Designing a minibinder against a capsular polysaccharide biosynthesis protein-like protein

A binder must bury nonpolar surface without stranding the polar groups around it. The capsular polysaccharide biosynthesis protein-like protein of Natronorubrum tibetense posed this problem at a site where helices bearing aromatic and aliphatic side chains adjoin loops with polar and basic ones. All structures and binding outcomes described here were computed, not measured.

Target sequence: MRRRESLQTYREHQRSDDLTYKDASANAYSWLRDQAIRNLDCDRSFSSKVLISREDAHGRRIQNKDAVLQLLEPLGFQELVLSELSFQEQVKSFSGAEIIISPHGAGLINTIFAPDNCKVIELFPEWVKPTFFILSNTLGHQYGYIECDQTRRDLIVDIDELNRMLENMDII

Starting binder, 73 residues: QSEMFKGLVELYRNSNPNPEEAKDFLEFMLFVAKFEEDASDEAIKLMEEELKSPEYDKEAAHRVLEKALRKFR

Backbone model:
Amino acid sequence: MRRRESLQTYREHQRSDDLTYKDASANAYSWLRDQAIRNLDCDRSFSSKVLISREDAHGRRIQNKDAVLQLLEPLGFQELVLSELSFQEQVKSFSGAEIIISPHGAGLINTIFAPDNCKVIELFPEWVKPTFFILSNTLGHQYGYIECDQTRRDLIVDIDELNRMLENMDII
Amino acid sequence: QSEMFKGLVELYRNSNPNPEEAKDFLEFMLFVAKFEEDASDEAIKLMEEELKSPEYDKEAAHRVLEKALRKFR
Repeated sequence: MRRRESLQTYREHQRSDDLTYKDASANAYSWLRDQAIRNLDCDRSFSSKVLISREDAHGRRIQNKDAVLQLLEPLGFQELVLSELSFQEQVKSFSGAEIIISPHGAGLINTIFAPDNCKVIELFPEWVKPTFFILSNTLGHQYGYIECDQTRRDLIVDIDELNRMLENMDII
Repeated sequence: QSEMFKGLVELYRNSNPNPEEAKDFLEFMLFVAKFEEDASDEAIKLMEEELKSPEYDKEAAHRVLEKALRKFR
């Protein structure tokens, strides 16, 4: 069963007490992206396929990252640790991203810089939040999520489930 | 993080938004601040109160963002 349908159930369980995201309009995001790209001053090149690893964070790191990269690197994915990137480099990397795989976290705010029709796969621990599902819909991005096993504060990604998500989203 | 917030404030300062764009940007910055655990309750309340104004221009939104930034940890 795809986790897409589970977000609707999550919204039903969490609605009364969650932080309510109040969107800017789609025009505001488009304006902001245009401003960021117009002011972009970065010579680095990045892959159009990005894995955000959060190796610099206190939680929601990918414990089995090597296995995830064994699947993703042959497909052209580049691992990014956002704390190692300047703001300009974050804008540059996301502005060319066609596919973004990331644990739930502030790094996914960068999808506002991503082009239309970007594909986003969010990795959750044993809980979900609708924040980036809502943002992706506003931005016209294709969205999928995987609920991963959790150890301590980190994620264990089911490689078979990730592979099936990649197939279902026409990435492979 | 506060670095994303700071970077977005600088981007805004170097842009030329109309009043609707300025208000929408402030609403987005409230979203960014709420996502960051480092934003104080005071910064959140400051931005929420300023969003009750019917319209903004570039300078009004920028002043609110600078006040909010001083209330980050």

The starting design lay against the target mainly through its first two helices. In each round, the best design so far, the incumbent, was mutated and compared with its variant.

1. For Leu11Ala + Asn16Tyr + Phe35His, the model expected binding to fall sharply. Leu11, in the first helix, had rested on target Gln35 and Ala36, and Phe35, in the second, on a patch including target His104, Ile109 and Phe132. Asn16, in a loop, had no stable partner. Lost nonpolar surface was a plausible cause, but the variant could not be placed reliably and no single mutation could be blamed.

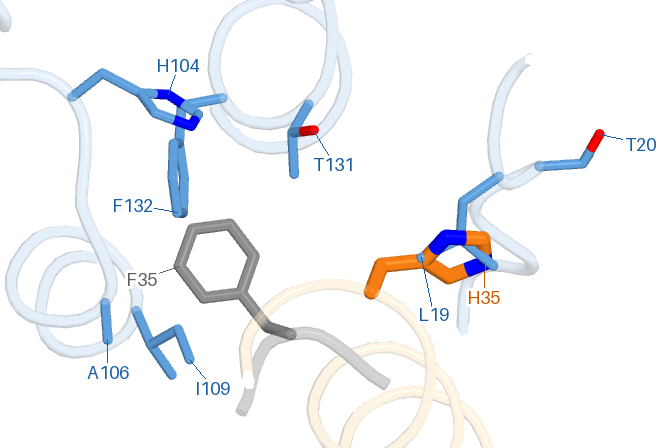
Phe35His near target His104, Ile109 and Phe132, with the variant laid onto the earlier pose (old side chain gray, new orange, target residues blue). Dashes in these pictures mark polar contacts in a single prediction; only those that persist from model to model count as bonds in the text.

2. With Leu8Ile + Ser15Ala + Phe35Leu, predicted binding weakened. Ile8 still met target Leu32 and Phe87, and Ala15, in the loop, added target Gln35 to its contact with Trp31. Leu35 kept target Ile109, Thr131 and Phe132 but no longer reached His104 through Ala106. That retreat may have mattered, although it was not tested alone.

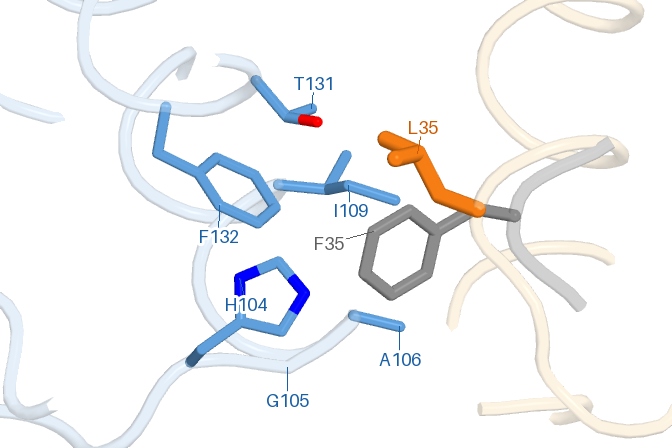
Phe35Leu beside target His104, Ala106, Ile109 and Phe132.

3. With Leu11Lys + Glu21Leu applied, binding was presumably much reduced. No trustworthy pose emerged. Lysine brought a charge to the position facing target Gln35 and Ala36, while leucine removed one from the second helix beside target Trp31. Either could have been responsible, though both poorly ranked variants at position 11 had given up a branched, nonpolar side chain.

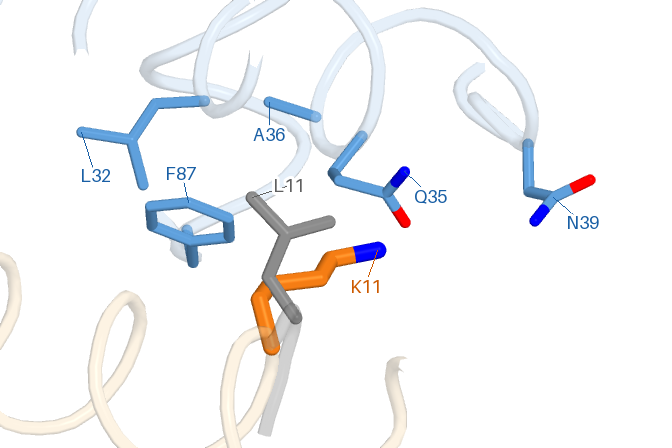
Leu11Lys among target Leu32, Gln35, Ala36 and Phe87.

4. When Lys34Met was assessed, the binder was predicted to perform like the incumbent. Lys34, in the second helix, had only grazed target Thr20, and methionine found no lasting partner. The charge seemed dispensable at this margin, and the starting design stayed in place.

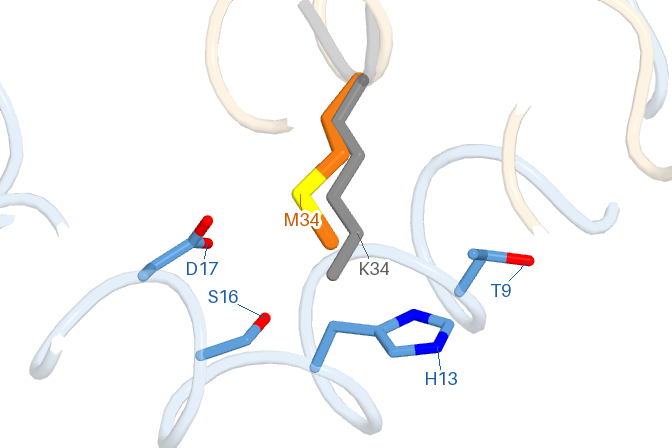
Lys34Met and target Thr9, His13, Ser16 and Asp17, with the old binder laid onto the new pose.

5. With Leu8Tyr + Phe35Glu, the binder appeared in the model to bind more tightly. Tyr8 left target Leu32 but lay against Phe87, Ile112 and Phe113 and hydrogen-bonded to Asn110. Glu35 retained only target Ala106 and Ile109, while binder Glu37 gained a salt bridge to target Arg54. The larger ring and new polar pairings may have outweighed the lost phenylalanine contacts. Both mutations were carried forward, their shares unresolved.

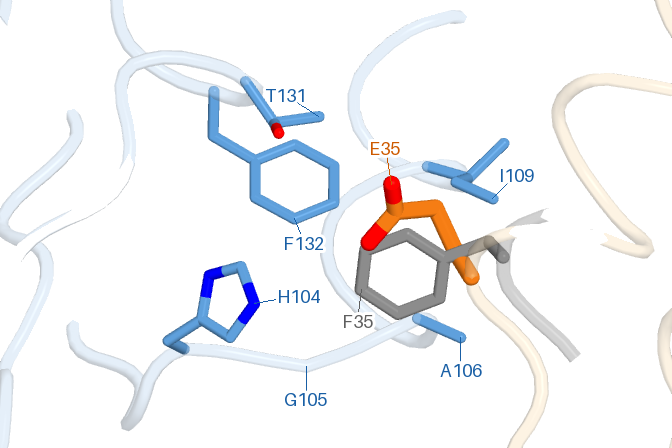
Phe35Glu beside target His104, Ala106, Ile109 and Phe132.

6. Val9Leu + Glu27Gln + Met47Ile improved predicted binding. Positions 9 and 47, in the first and third helices, had no steady hold on the target before or after, and Gln27, in the second, merely brushed target Asp23 and Ala24. Removing a negative charge near that aspartate might have helped, as might better packing within the binder, but the contacts did not explain the gain. All three entered the incumbent.

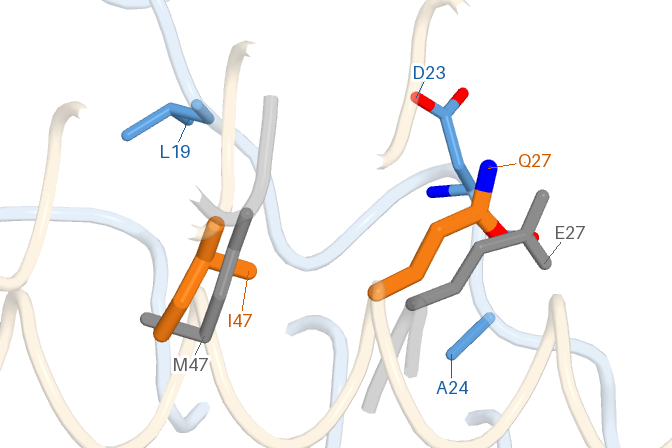
Glu27Gln and Met47Ile, shown with target Leu19, Asp23 and Ala24.

7. For Glu21Asp, the model expected binding to fall steeply. Glutamate had lain against target Trp31. Aspartate, one methylene shorter, met target Ala28 instead, and binder Asp24 lost its own contact with that alanine. Since the charge was unchanged, the cause probably lay in the shorter reach or in aspartate's poorer fit to a helix.

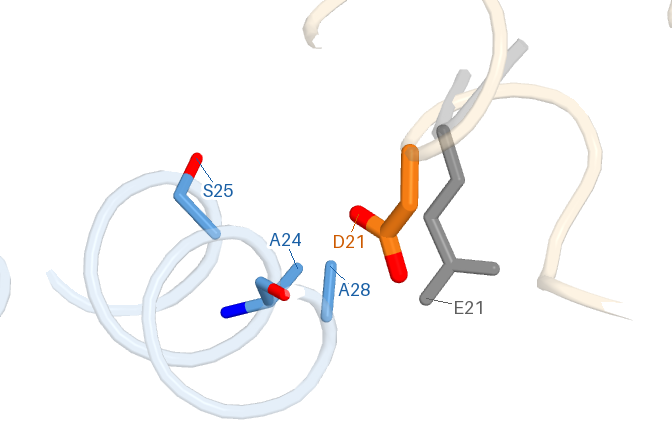
Glu21Asp near target Ala24, Ser25 and Ala28, with the old binder laid onto the new pose.

8. With Phe31Met + Glu36Ala + Glu37Arg, computed binding weakened. Met31, in the second helix, preserved the ring's contacts with target Tyr21, Ile109 and Thr131. In the following loop, Ala36 lost a faint touch on target Ala106, and Arg37 exchanged the salt bridge to target Arg54 for a position near target Arg153. Repulsion between like charges was a reasonable suspect, and a new hydrogen bond from binder Glu35 to target Thr131 did not rescue the variant.

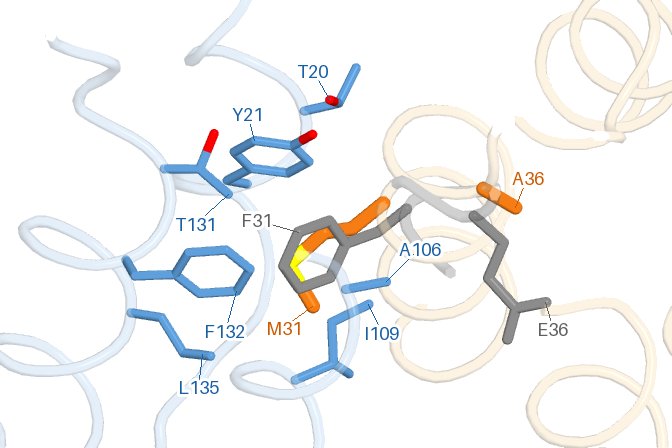
Phe31Met and Glu36Ala with target Tyr21, Ala106, Ile109 and Thr131.

9. With Gly7Tyr + Glu36Gln applied, binding was presumably far weaker. Gly7, in the first helix, had scarcely met target Phe87, whereas tyrosine pressed against it. Position 36 stayed marginal. Binder Met4 moved from target Ala106 to Phe87, and binder Ser15 lost target Gln35, suggesting that the bulky ring had nudged the helix out of place.

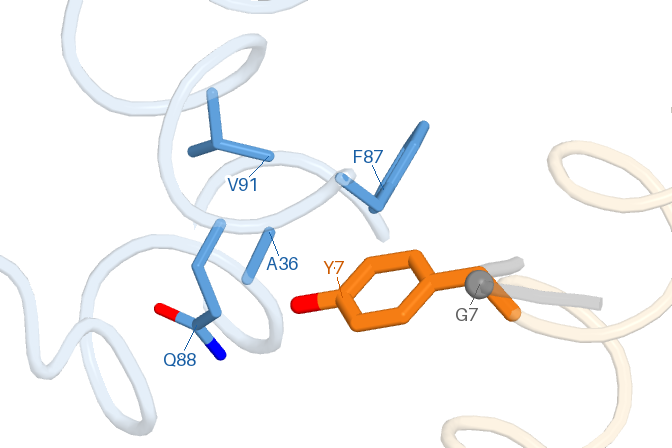
Gly7Tyr near target Ala36, Phe87, Gln88 and Val91.

10. On assessment of Phe28Leu + Glu37Ala, the binder was predicted to match the incumbent, which was retained. Leu28, in the second helix, kept target Tyr29, Ile109 and Ile112 but lost Leu32, which binder Leu11 now contacted. Ala37 gave up the salt bridge to target Arg54. Unless the mutations offset each other, neither the ring nor the bridge was essential.

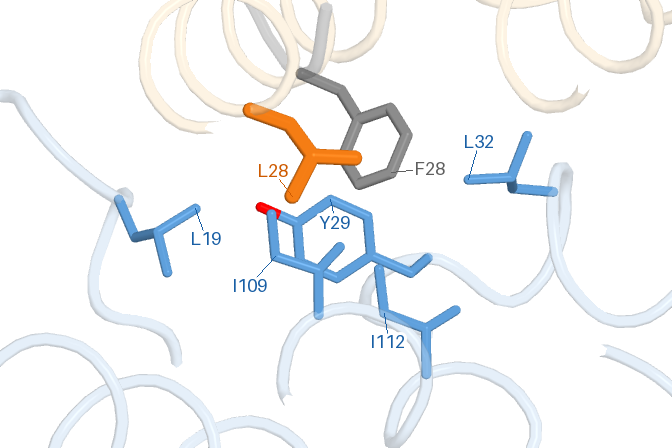
Phe28Leu among target Tyr29, Leu32, Ile109 and Ile112.

11. With Glu21Arg, the binder appeared, by computation, to bind about as tightly, and the incumbent stood. Arginine kept the contact with target Trp31 and added a hydrogen bond to target Asn27, while binder Tyr12 lost its contact with the tryptophan. Set beside the aspartate result, this suggested that a long, helix-compatible side chain mattered more than the sign of its charge.

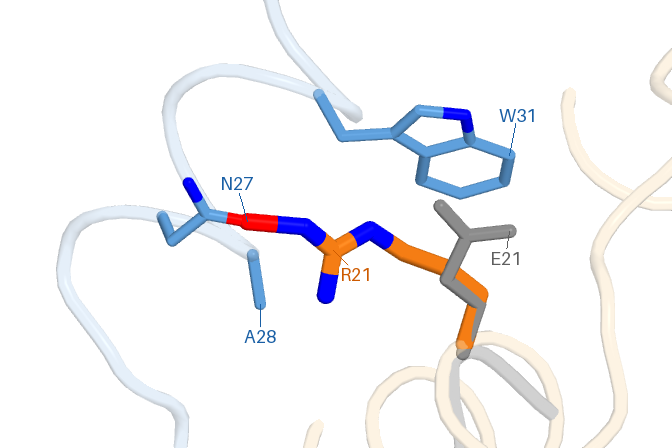
Glu21Arg beside target Asn27, Ala28 and Trp31.

12. Tyr8Phe + Pro17Val + Gln27Lys had no clear effect on predicted binding and was not adopted. Phe8 lost the hydrogen bond to target Asn110 but added Leu32 and Ile109 to the ring's partners, so packing may have substituted for the hydroxyl. Val17, in the loop, met target Trp31 as proline had, and Lys27 settled on target Ala24. Binder Glu21 left Trp31 without evident cost, so loss of that contact alone probably did not explain the aspartate result.

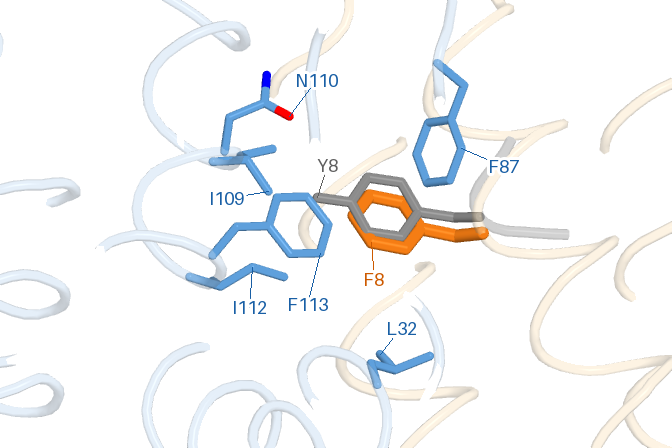
Tyr8Phe among target Leu32, Phe87, Asn110 and Phe113.

13. For Met4His, the model expected binding to hold. Methionine, early in the first helix, had contacted target Ala106 and Ile109, whereas histidine sat against Gly107. The position evidently tolerated a more polar side chain, but with no gain the incumbent kept Met4.

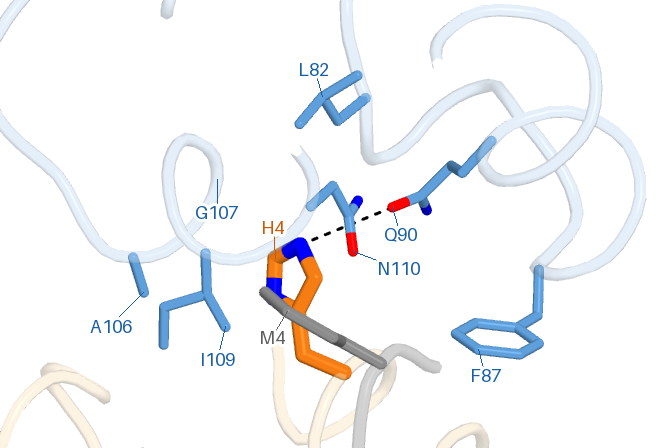
Met4His near target Ala106, Gly107 and Ile109.

14. With Glu3Ile, predicted binding improved. Glutamate had only skimmed target Phe87 and Gln90. Isoleucine made firm contact with target Ser83 and Phe87, and neighboring binder Met4 gained target Gly107. A branched hydrocarbon probably covered the aromatic ring better than a carboxylate, which is costly to strip of water. Ile3 was carried forward.

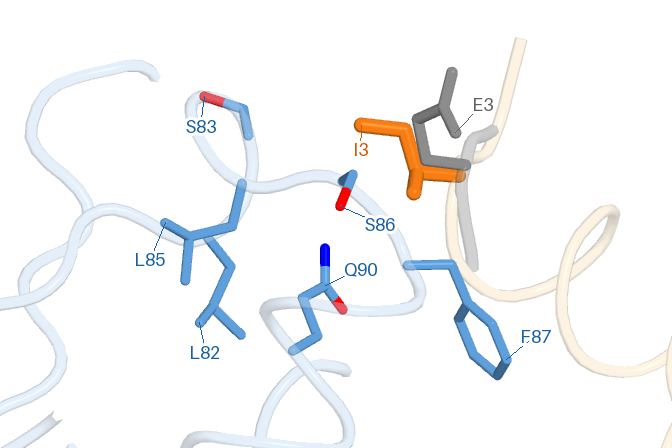
Glu3Ile beside target Ser83, Phe87 and Gln90.

15. With Leu11Val applied, binding was presumably enhanced. In the incumbent, leucine had contacted target Ala36 and Phe87. Valine kept both and added Leu32 and Gln35. Though smaller, it may have let the helix seat more closely while still supplying the branched, nonpolar surface that alanine and lysine lacked. Val11 was kept.

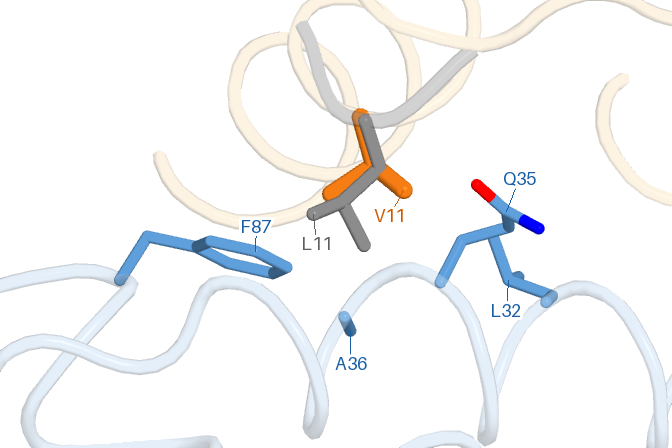
Leu11Val among target Leu32, Gln35, Ala36 and Phe87.

That last variant was the best overall. It carried Glu3Ile + Leu8Tyr + Val9Leu + Leu11Val + Glu27Gln + Phe35Glu + Met47Ile, had a confidently modelled interface, and was predicted to bind far better than the starting design.

Final binder: QSIMFKGYLEVYRNSNPNPEEAKDFLQFMLFVAKEEEDASDEAIKLIEEELKSPEYDKEAAHRVLEKALRKFR

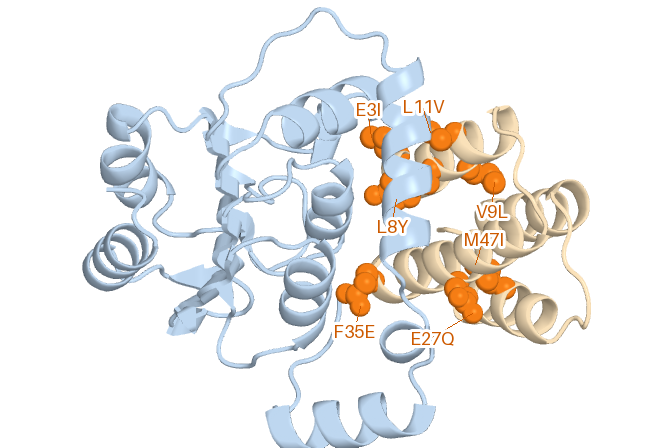
The final complex, with the target pale blue, the binder pale orange and side chains that differ from the start as orange spheres.

The predictions favored a close, nonpolar fit of the first helix around target Phe87 and Leu32, with isoleucine at binder position 3, an aromatic ring at 8 and compact valine at 11. Binder Phe25, Phe28, Phe31 and Val32 continued this surface across target Trp31, Leu32, Ile109 and Ile112, and leucine seemed acceptable at 28. At the polar rim, the preferred design had a long side chain at binder position 21, Glu35 beside target Ala106, and Glu37 paired with target Arg54 and Arg60, although that pairing appeared optional.

The clearest choice to avoid was aspartate at binder position 21. Bulk at 7, alanine or lysine at 11, histidine or leucine at 35 and arginine at 37 were also disfavored, with less certainty because each came with other mutations.